The binder covers a patch where the target's strands meet neighboring loops. The strands present hydrophobic side chains flanked by lysines, and the loops add polar and acidic groups. The target is a Cupin 2 conserved barrel domain-containing protein from the Parcubacteria group, and the binder is a 76-residue minibinder that meets it with helices 1 and 2.

Target sequence: MEVKTGRVGESVVSATHGWVVGHMQSGLGQTTAVEVKLWRYDSQPDYPRKAFHGTEFIVIYGGILKISLGKDGECQDIILRGENQDYVVLGPGITKQVFVFKAPAFGVTVRWPSDPNLNQVFK

Starting binder sequence: SITIDELKQMAAILREDVAKLRKKGESAKEDFENFKALLKNNLAIVKRKGNKEAVKYIEKLLKEVEKEEKEDEKRQ

Co-folded model of the target and the binder:
């Protein structure tokens, strides 16, 4: 019986930064079909705007995030509230930047396919 | 980096949460602690980016929130 277990708090600070399934994993969790991130923000991350060129699902279970979305010159802000278990599904190439409006914020991101070449970082 | 409008939205959320907890007779201590920590983290980011306007606003907001926290503790 092949089984793998873990804890979010350990995964978030690990070398895979909360990604527990996908191309970046080894062994049981390694796949190119899908990637799964268990995330937790105790503070505001200082990282650039990004895009994923596949499909992305985000659900929040705690805290509040504001996500600034953009594509083709259009902009939209969304609010995801953990108390409501809000979610969003993002199509390919939508740019986003995440702001923590209430900490701790935590949830799950699922993206498909799991391909590092689909990630784009903007300066 | 976070804008002043976004900081206003964050503060409004805190104040709504505190009001709800007061109505239920529950402590808001953790909410104030987490909010102040989040503001200090954002302060460090906007300082590194040289956004003096945001720095001044966050410093002002921290003082306001600390005063609100003391007033809330008196009502507990």
């Amino acid at each position: 019986m092949e089984v793998k277990t873990g804890r979010v708090g350990e995964s978030v600070v690990s070398a895979t930064h909360g990604w527990v399934v996908g191309h970046m994993q080894s062994g049981l969790g390694q796949t190119t079909a899908v990637e799964v991130k268990l995330w937790r923000y105790d503070s505001q991350p200082d990282y650039p705007r990004k895009a994923f060129h596949g499909t992305e699902f985000i659900v929040i279970y705690g805290g509040i995030l504001k996500i600034s979305l953009g594509k083709d010159g259009e902009c939209q802000d969304i609010i995801l509230r953990g108390e409501n278990q809000d979610y969003v599904v993002l199509g390919p190439g939508i740019t986003k930047q995440v702001f923590v409006f209430k900490a701790p914020a935590f949830g799950v991101t699922v993206r498909w396919p799991s391909d590092p070449n689909l990630n784009q970082v903007f300066k | 980096s976070i804008t002043i409008d976004e900081l206003k939205q964050m503060a409004a959320i805190l104040r709504e949460d505190v009001a709800k907890l007061r109505k239920k007779g529950e402590s808001a201590k953790e909410d104030f602690e987490n909010f102040k920590a989040l503001l200090k983290n954002n302060l460090a980011i906007v300082k590194r980016k040289g956004n003096k306007e945001a720095v001044k606003y966050i410093e002002k907001l921290l003082k306001e929130v600390e005063k609100e926290e003391k007033e809330d503790e008196k009502r507990q």

All structures and changes in binding described here come from computation, not from measurement. Each variant makes one substitution in the best design so far, which at first is the starting binder.

## Variant 1: Leu38 to Lys

Leu38, on binder helix 2, packs against the target's Ser43, Gln44 and Val100. How would changing it to Lys affect engagement with the target?

Result: Predicted engagement is far weaker, and the binder can no longer be placed reliably. A likely cause is the cost of partly burying a charge beside the target's nonpolar Val100.

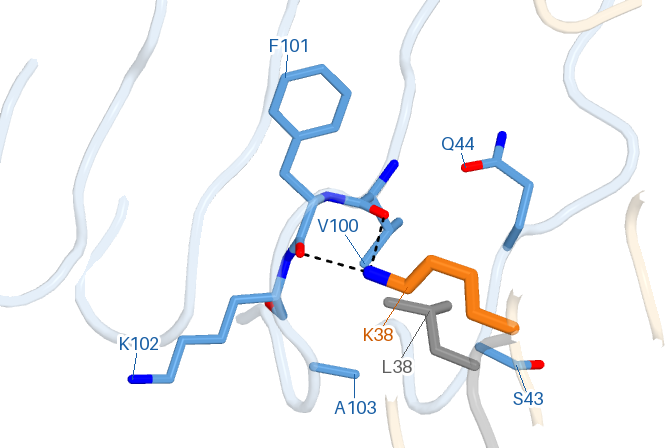
Leu38 to Lys, with the old side chain gray, the new one orange, and target residues including Ser43, Gln44 and Val100 blue. Throughout, dashed lines are the polar contacts of just the one model drawn; the discussion ignores those that don't recur across predictions.

## Variant 2: Lys49 to Ala

Lys49, on binder helix 2, forms a salt bridge with the target's Asp46. Is it correct to say that an Ala here outperforms the best design so far?

Result: Incorrect; predicted binding is on par, and Lys49 is kept. Ala makes no lasting contact with the target, which suggests that the salt bridge adds little overall.

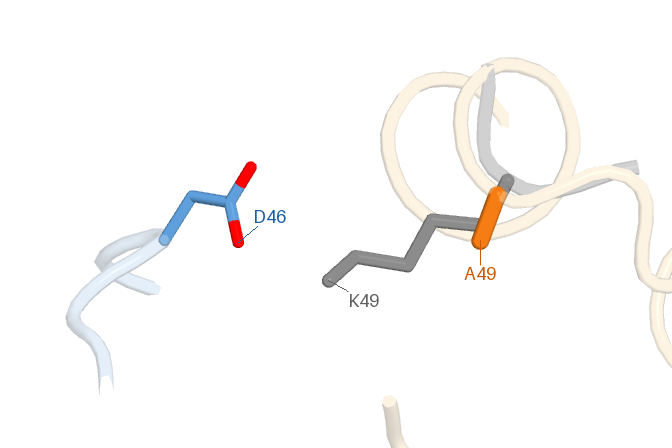
Lys49 to Ala, beside the target's Asp46.

## Variant 3: Leu38 to Ala

The binder's Leu38 rests on Ser43, Gln44 and Val100 of the target. Does shortening it to Ala hurt binding?

Result: Yes, predicted binding suffers greatly, and no dependable bound arrangement emerges. Ala is nonpolar, but its methyl group probably cannot fill the space Leu occupies between the target's loop and strand.

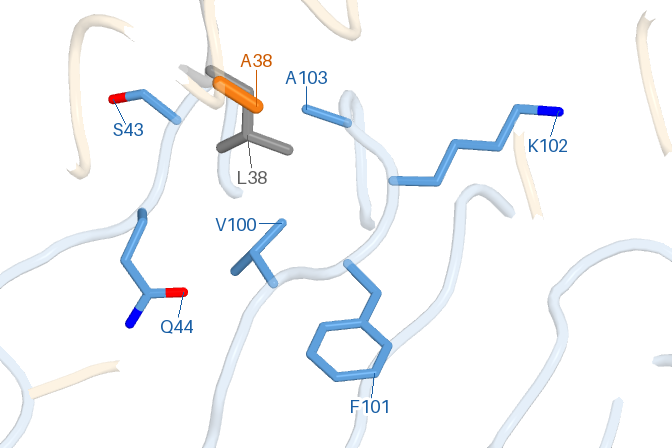
Leu38 to Ala, near the target's Ser43, Gln44 and Val100.

## Variant 4: Met10 to Ile

Met10, on binder helix 1, lies against the target's Phe101. How would Ile change engagement?

Result: It weakens modelled engagement, although Ile still touches that ring. Ile branches close to the backbone and may fit the surface less well than the flexible, unbranched Met.

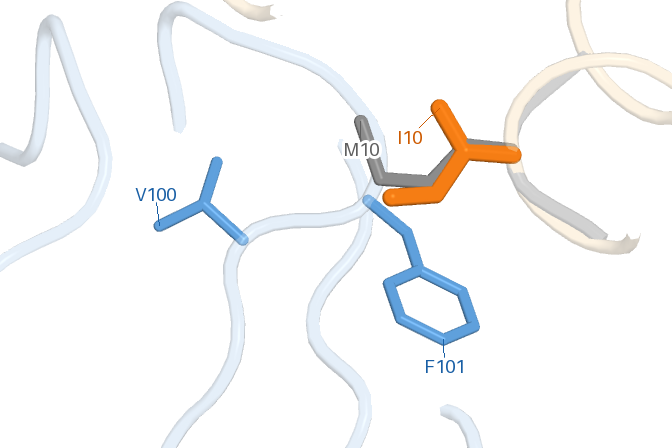
Met10 to Ile, with the target's Val100 and Phe101.

## Variant 5: Ile45 to Val

Ile45, on binder helix 2, packs against the target's Gln44 and Asp46. Does a Val variant outperform the best design so far?

Result: No, it is predicted to underperform badly. Val has no steady hold on the target, and the binder's Asn42 and Lys49 lose their contacts too. Binder Asn34 gains a hydrogen bond to the backbone of target Ala103, while target Glu83 pairs with binder Lys20 but lies near the like-charged binder Asp17. The smaller side chain appears to let the whole binder shift.

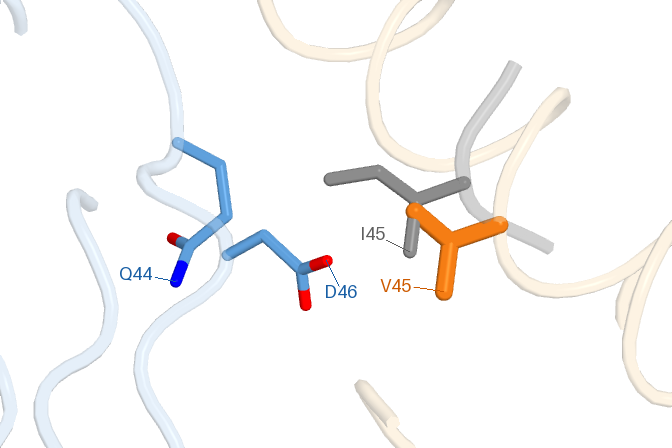
Ile45 to Val, facing the target's Gln44 and Asp46.

## Variant 6: Asn34 to Ser

Asn34, on binder helix 2, only grazes the target's Ala103 and Pro104. Does changing it to Ser hurt binding?

Result: No, computed binding is essentially unchanged, and Asn34 stays. Ser forms a hydrogen bond to the backbone of target Ala103, but at the rim of the interface this may merely replace a bond to water.

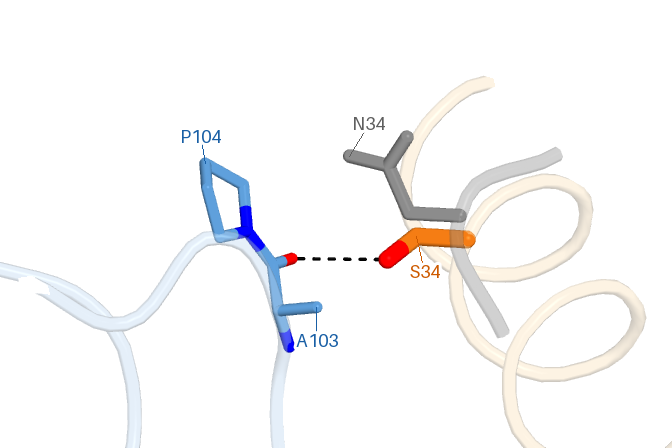
Asn34 to Ser, beside the target's Ala103 and Pro104.

## Variant 7: Asn42 to Val

Asn42, on binder helix 2, leans on the target's Gln44. What would Val do to engagement?

Result: It weakens predicted engagement. Val touches the same residue, so the contacts alone do not explain the loss. It may be a poorer neighbor for the polar glutamine.

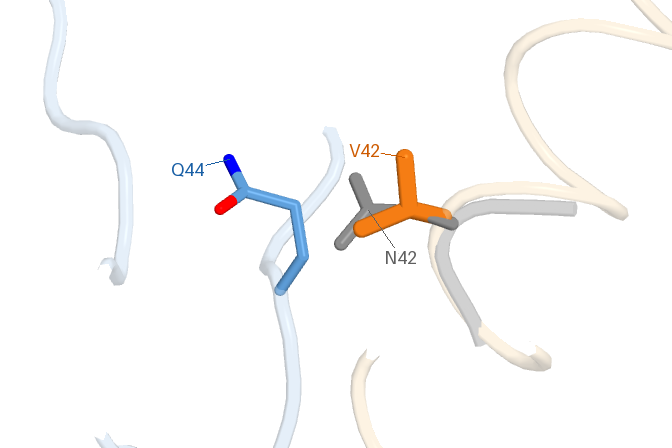
Asn42 to Val, next to the target's Gln44.

## Variant 8: Ile13 to Leu

Ile13, on binder helix 1, sits against the target's Ile64 and Phe101. Is it correct to say that a Leu variant outperforms the best design so far?

Result: Incorrect; it is predicted to underperform. Leu keeps the same partners and has the same size, so the difference may lie in how its branching fits this hydrophobic patch.

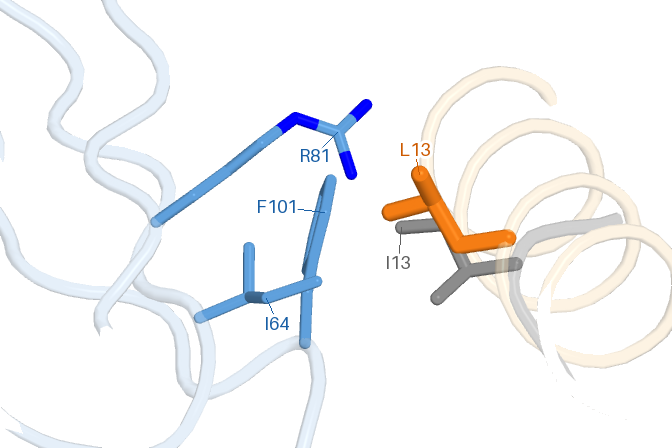
Ile13 to Leu, with the target's Ile64, Arg81 and Phe101.

## Variant 9: Asp31 to Leu

Asp31, on binder helix 2, makes only glancing contact with the target's Lys102. Does replacing it with Leu hurt binding?

Result: No, expected binding is about the same, and Asp31 is retained. Leu likewise just brushes the lysine, so the position is probably too peripheral for this change in chemistry to matter.

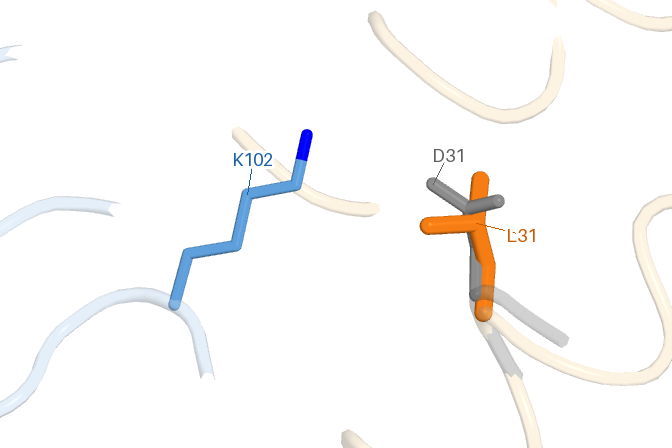
Asp31 to Leu, near the target's Lys102.

## Variant 10: Asn41 to Leu

Asn41, on binder helix 2, packs against the target's Ser43 and Gln44 and hydrogen bonds to the backbone of the latter. How would Leu change engagement?

Result: Modelled engagement drops sharply, and the binder's placement becomes uncertain. Leu resembles Asn in shape, but its side chain cannot hydrogen bond, so it probably covers a target backbone group without giving it a partner.

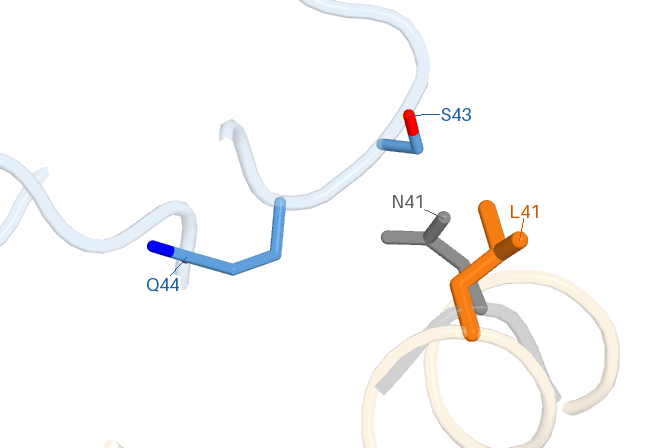
Asn41 to Leu, facing the target's Ser43 and Gln44.

## Variant 11: Met10 to Phe

The binder's Met10 contacts the ring of target Phe101. Does a variant with Phe in place of this Met outperform the best design so far?

Result: No, it falls far short in predicted binding and yields no convincing complex. Aromatic rings can stack favorably, but this one may be too bulky and rigid for the available room.

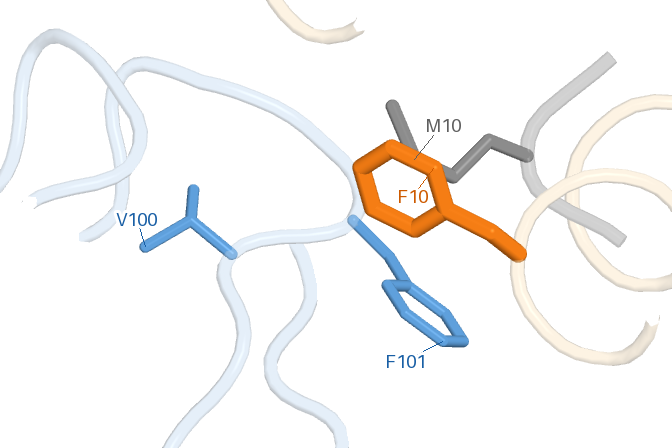
Met10 to Phe, beside the target's Val100 and Phe101.

## Variant 12: Ile45 to Phe

The binder's Ile45 covers Gln44 and Asp46 in the target loop. Does enlarging it to Phe hurt binding?

Result: Yes, it hurts computed binding severely. Phe keeps those contacts and also reaches target Pro45, and binder Lys20 pairs with target Glu83. However, the binder's Arg48 and Lys49 lose their salt bridges to target Asp46, suggesting that the ring pushes helix 2 out of position.

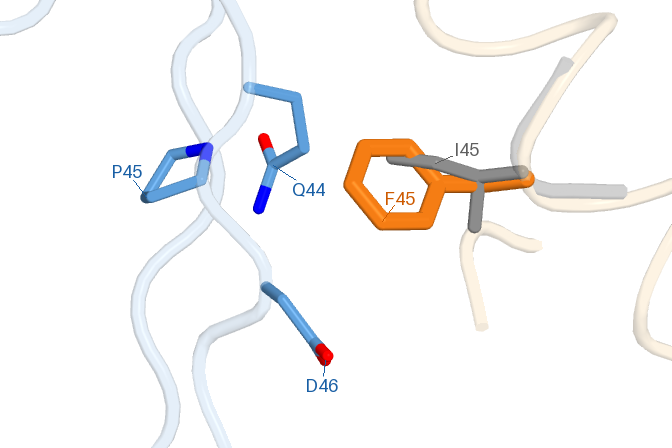
Ile45 to Phe, with the target's Gln44, Pro45 and Asp46.

## Variant 13: Leu38 to Glu

The binder's Leu38 spans the target's Ser43, Gln44 and Val100. How would Glu alter engagement?

Result: Predicted engagement is much weaker, with no trustworthy placement of the binder. Together with the Lys and Ala variants, this suggests that the site needs both bulk and nonpolar character.

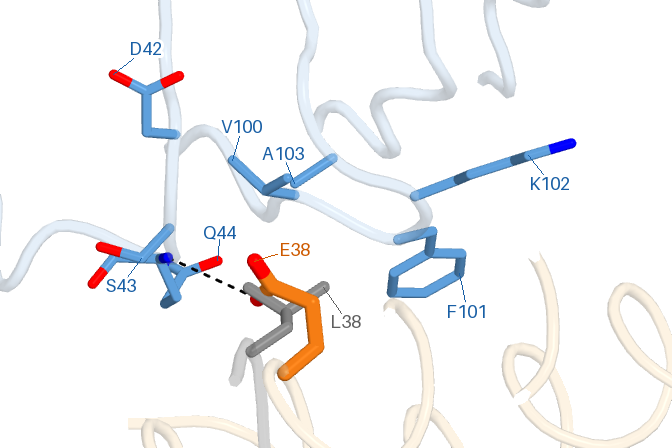
Leu38 to Glu, near the target's Asp42, Ser43, Gln44 and Val100.

## Variant 14: Met10 to Ala

The binder's Met10 packs against target Phe101. Is it correct to say that trimming it to Ala improves on the best design so far?

Result: Incorrect; predicted binding is worse. Ala still touches the ring, but binder Ile13 leaves target Ile64, and binder Asp17 trades target Lys102 for Arg81. The binder's Asp31 takes over that lysine, and its Asn34 hydrogen bonds to the backbone of target Ala103. The binder seems to resettle around the missing bulk, with new polar contacts that do not repay the lost packing.

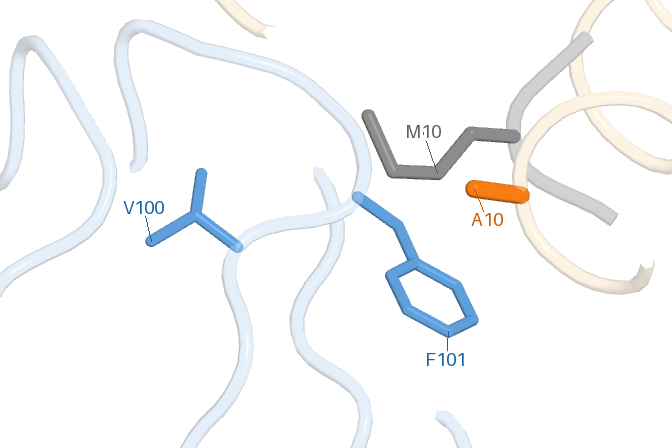
Met10 to Ala, facing the target's Val100 and Phe101.

## Variant 15: Met10 to Arg

The binder's Met10 offers an uncharged chain to target Phe101. Does changing it to Arg hurt binding?

Result: Yes, the predicted loss is large, and the bound arrangement is no longer well defined. Arg is flexible like Met, but its large charged tip is probably hard to accommodate on this hydrophobic surface.

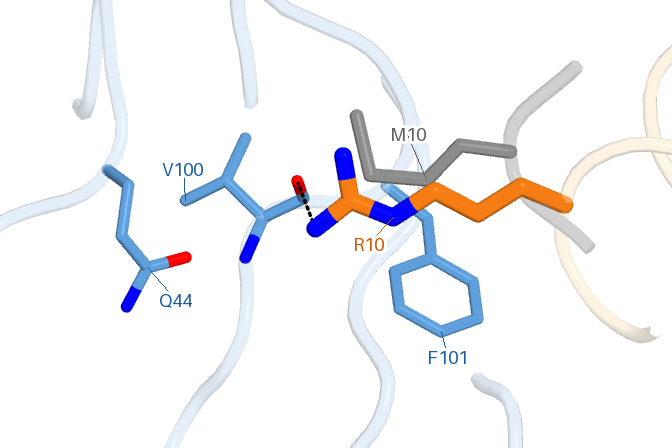
Met10 to Arg, with the target's Gln44, Val100 and Phe101.

## Variant 16: Ile45 to Lys

The binder's Ile45 touches the target's Gln44 and acidic Asp46. How would Lys change engagement?

Result: It greatly weakens modelled engagement. Lys packs against target Gln44 and forms a salt bridge with Asp46, but the binder's Arg48 and Lys49 lose theirs, and its Asn42 loses contact. The new charge may displace its neighbors while giving up the close fit of Ile, which Val and Phe also seem unable to reproduce.

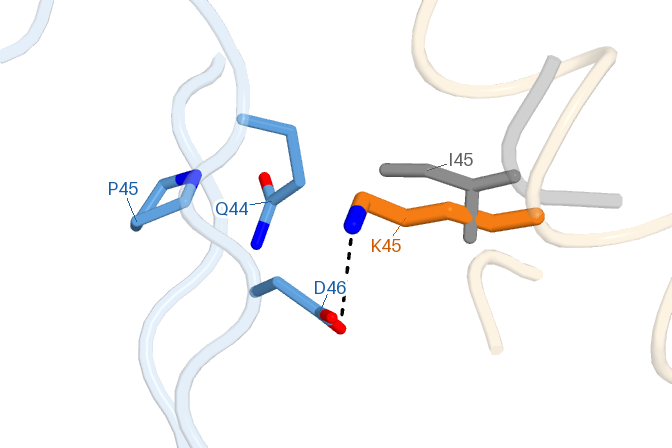
Ile45 to Lys, beside the target's Gln44, Pro45 and Asp46.

## Variant 17: Glu6 to Asn

Glu6, on binder helix 1, packs against the target's Lys66 and Phe101 and forms a salt bridge with that lysine. Is it correct to say that an Asn variant outperforms the best design so far?

Result: Correct; it is predicted to bind better and becomes the best design so far. Asn hydrogen bonds to target Lys66 and packs against both it and target Phe99. The shorter, neutral side chain may keep a polar link at a lower cost in shedding water.

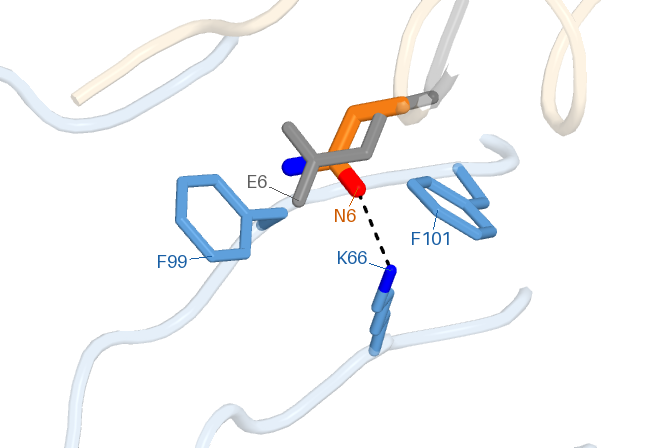
Glu6 to Asn, with the target's Lys66, Phe99 and Phe101.

## Variant 18: Lys49 to His

In the binder now carrying Asn6, Lys49 forms a salt bridge with target Asp46. Does changing this Lys to His hurt binding?

Result: No, it helps predicted binding, and His49 is kept. His hydrogen bonds to target Asp46 and packs against it, although binder Asn6 stops packing against the target's Lys66 and Phe99. Since Ala matches Lys in the starting binder, the gain probably comes from the ring's fit rather than simply from removing a charge.

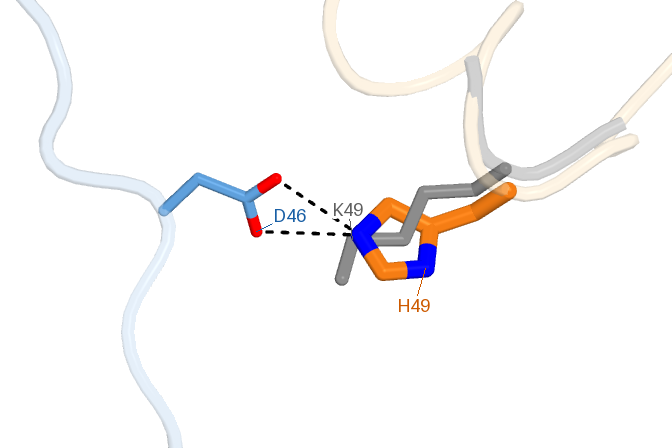
Lys49 to His, next to the target's Asp46.

## What this target wants from a binder

The best design overall combines Glu6 to Asn with Lys49 to His and is predicted to bind far better than the start. Its confidently modelled interface also includes a hydrogen bond from the backbone of binder Ser1 to target Gln97.

Final binder sequence: SITIDNLKQMAAILREDVAKLRKKGESAKEDFENFKALLKNNLAIVKRHGNKEAVKYIEKLLKEVEKEEKEDEKRQ

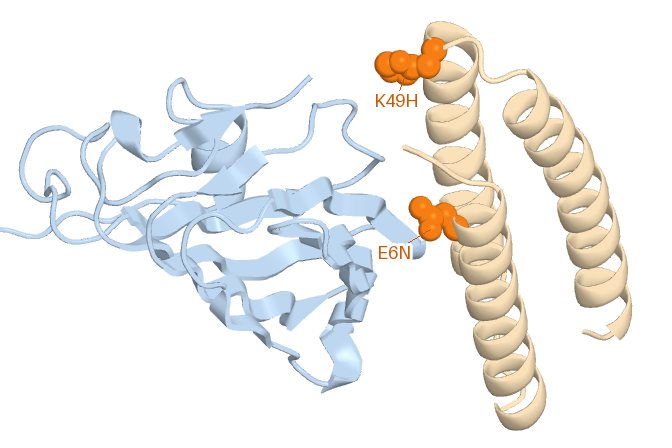
The final complex, with the target pale blue, the binder pale orange, and the side chains changed from the start, Asn6 and His49, as orange spheres.

On binder helix 1, the predictions favor closely fitted nonpolar side chains around target Phe101: flexible Met at position 10 and Ile at 13, which also reaches target Ile64. Binder Gln9 adds packing on the ring and binder Asp17 pairs with target Lys102, though neither is tested by substitution. At binder position 6, neutral Asn is preferred to Glu opposite target Lys66.

On binder helix 2, they favor Leu at 38 against target Val100, Asn at 41 to bond with the backbone of target Gln44, and Ile at 45 against the same loop. Opposite target Asp46, they favor His at binder position 49, alongside the salt bridge from binder Arg48.

The predictions argue against placing charges or differently sized side chains at binder positions 10, 38 and 45, swapping Ile13 for Leu, or making Asn41 or Asn42 nonpolar. The substitutions tried at rim positions 31 and 34 make little difference. On this surface, a new salt bridge is not expected to make up for disturbed packing at the center of the interface.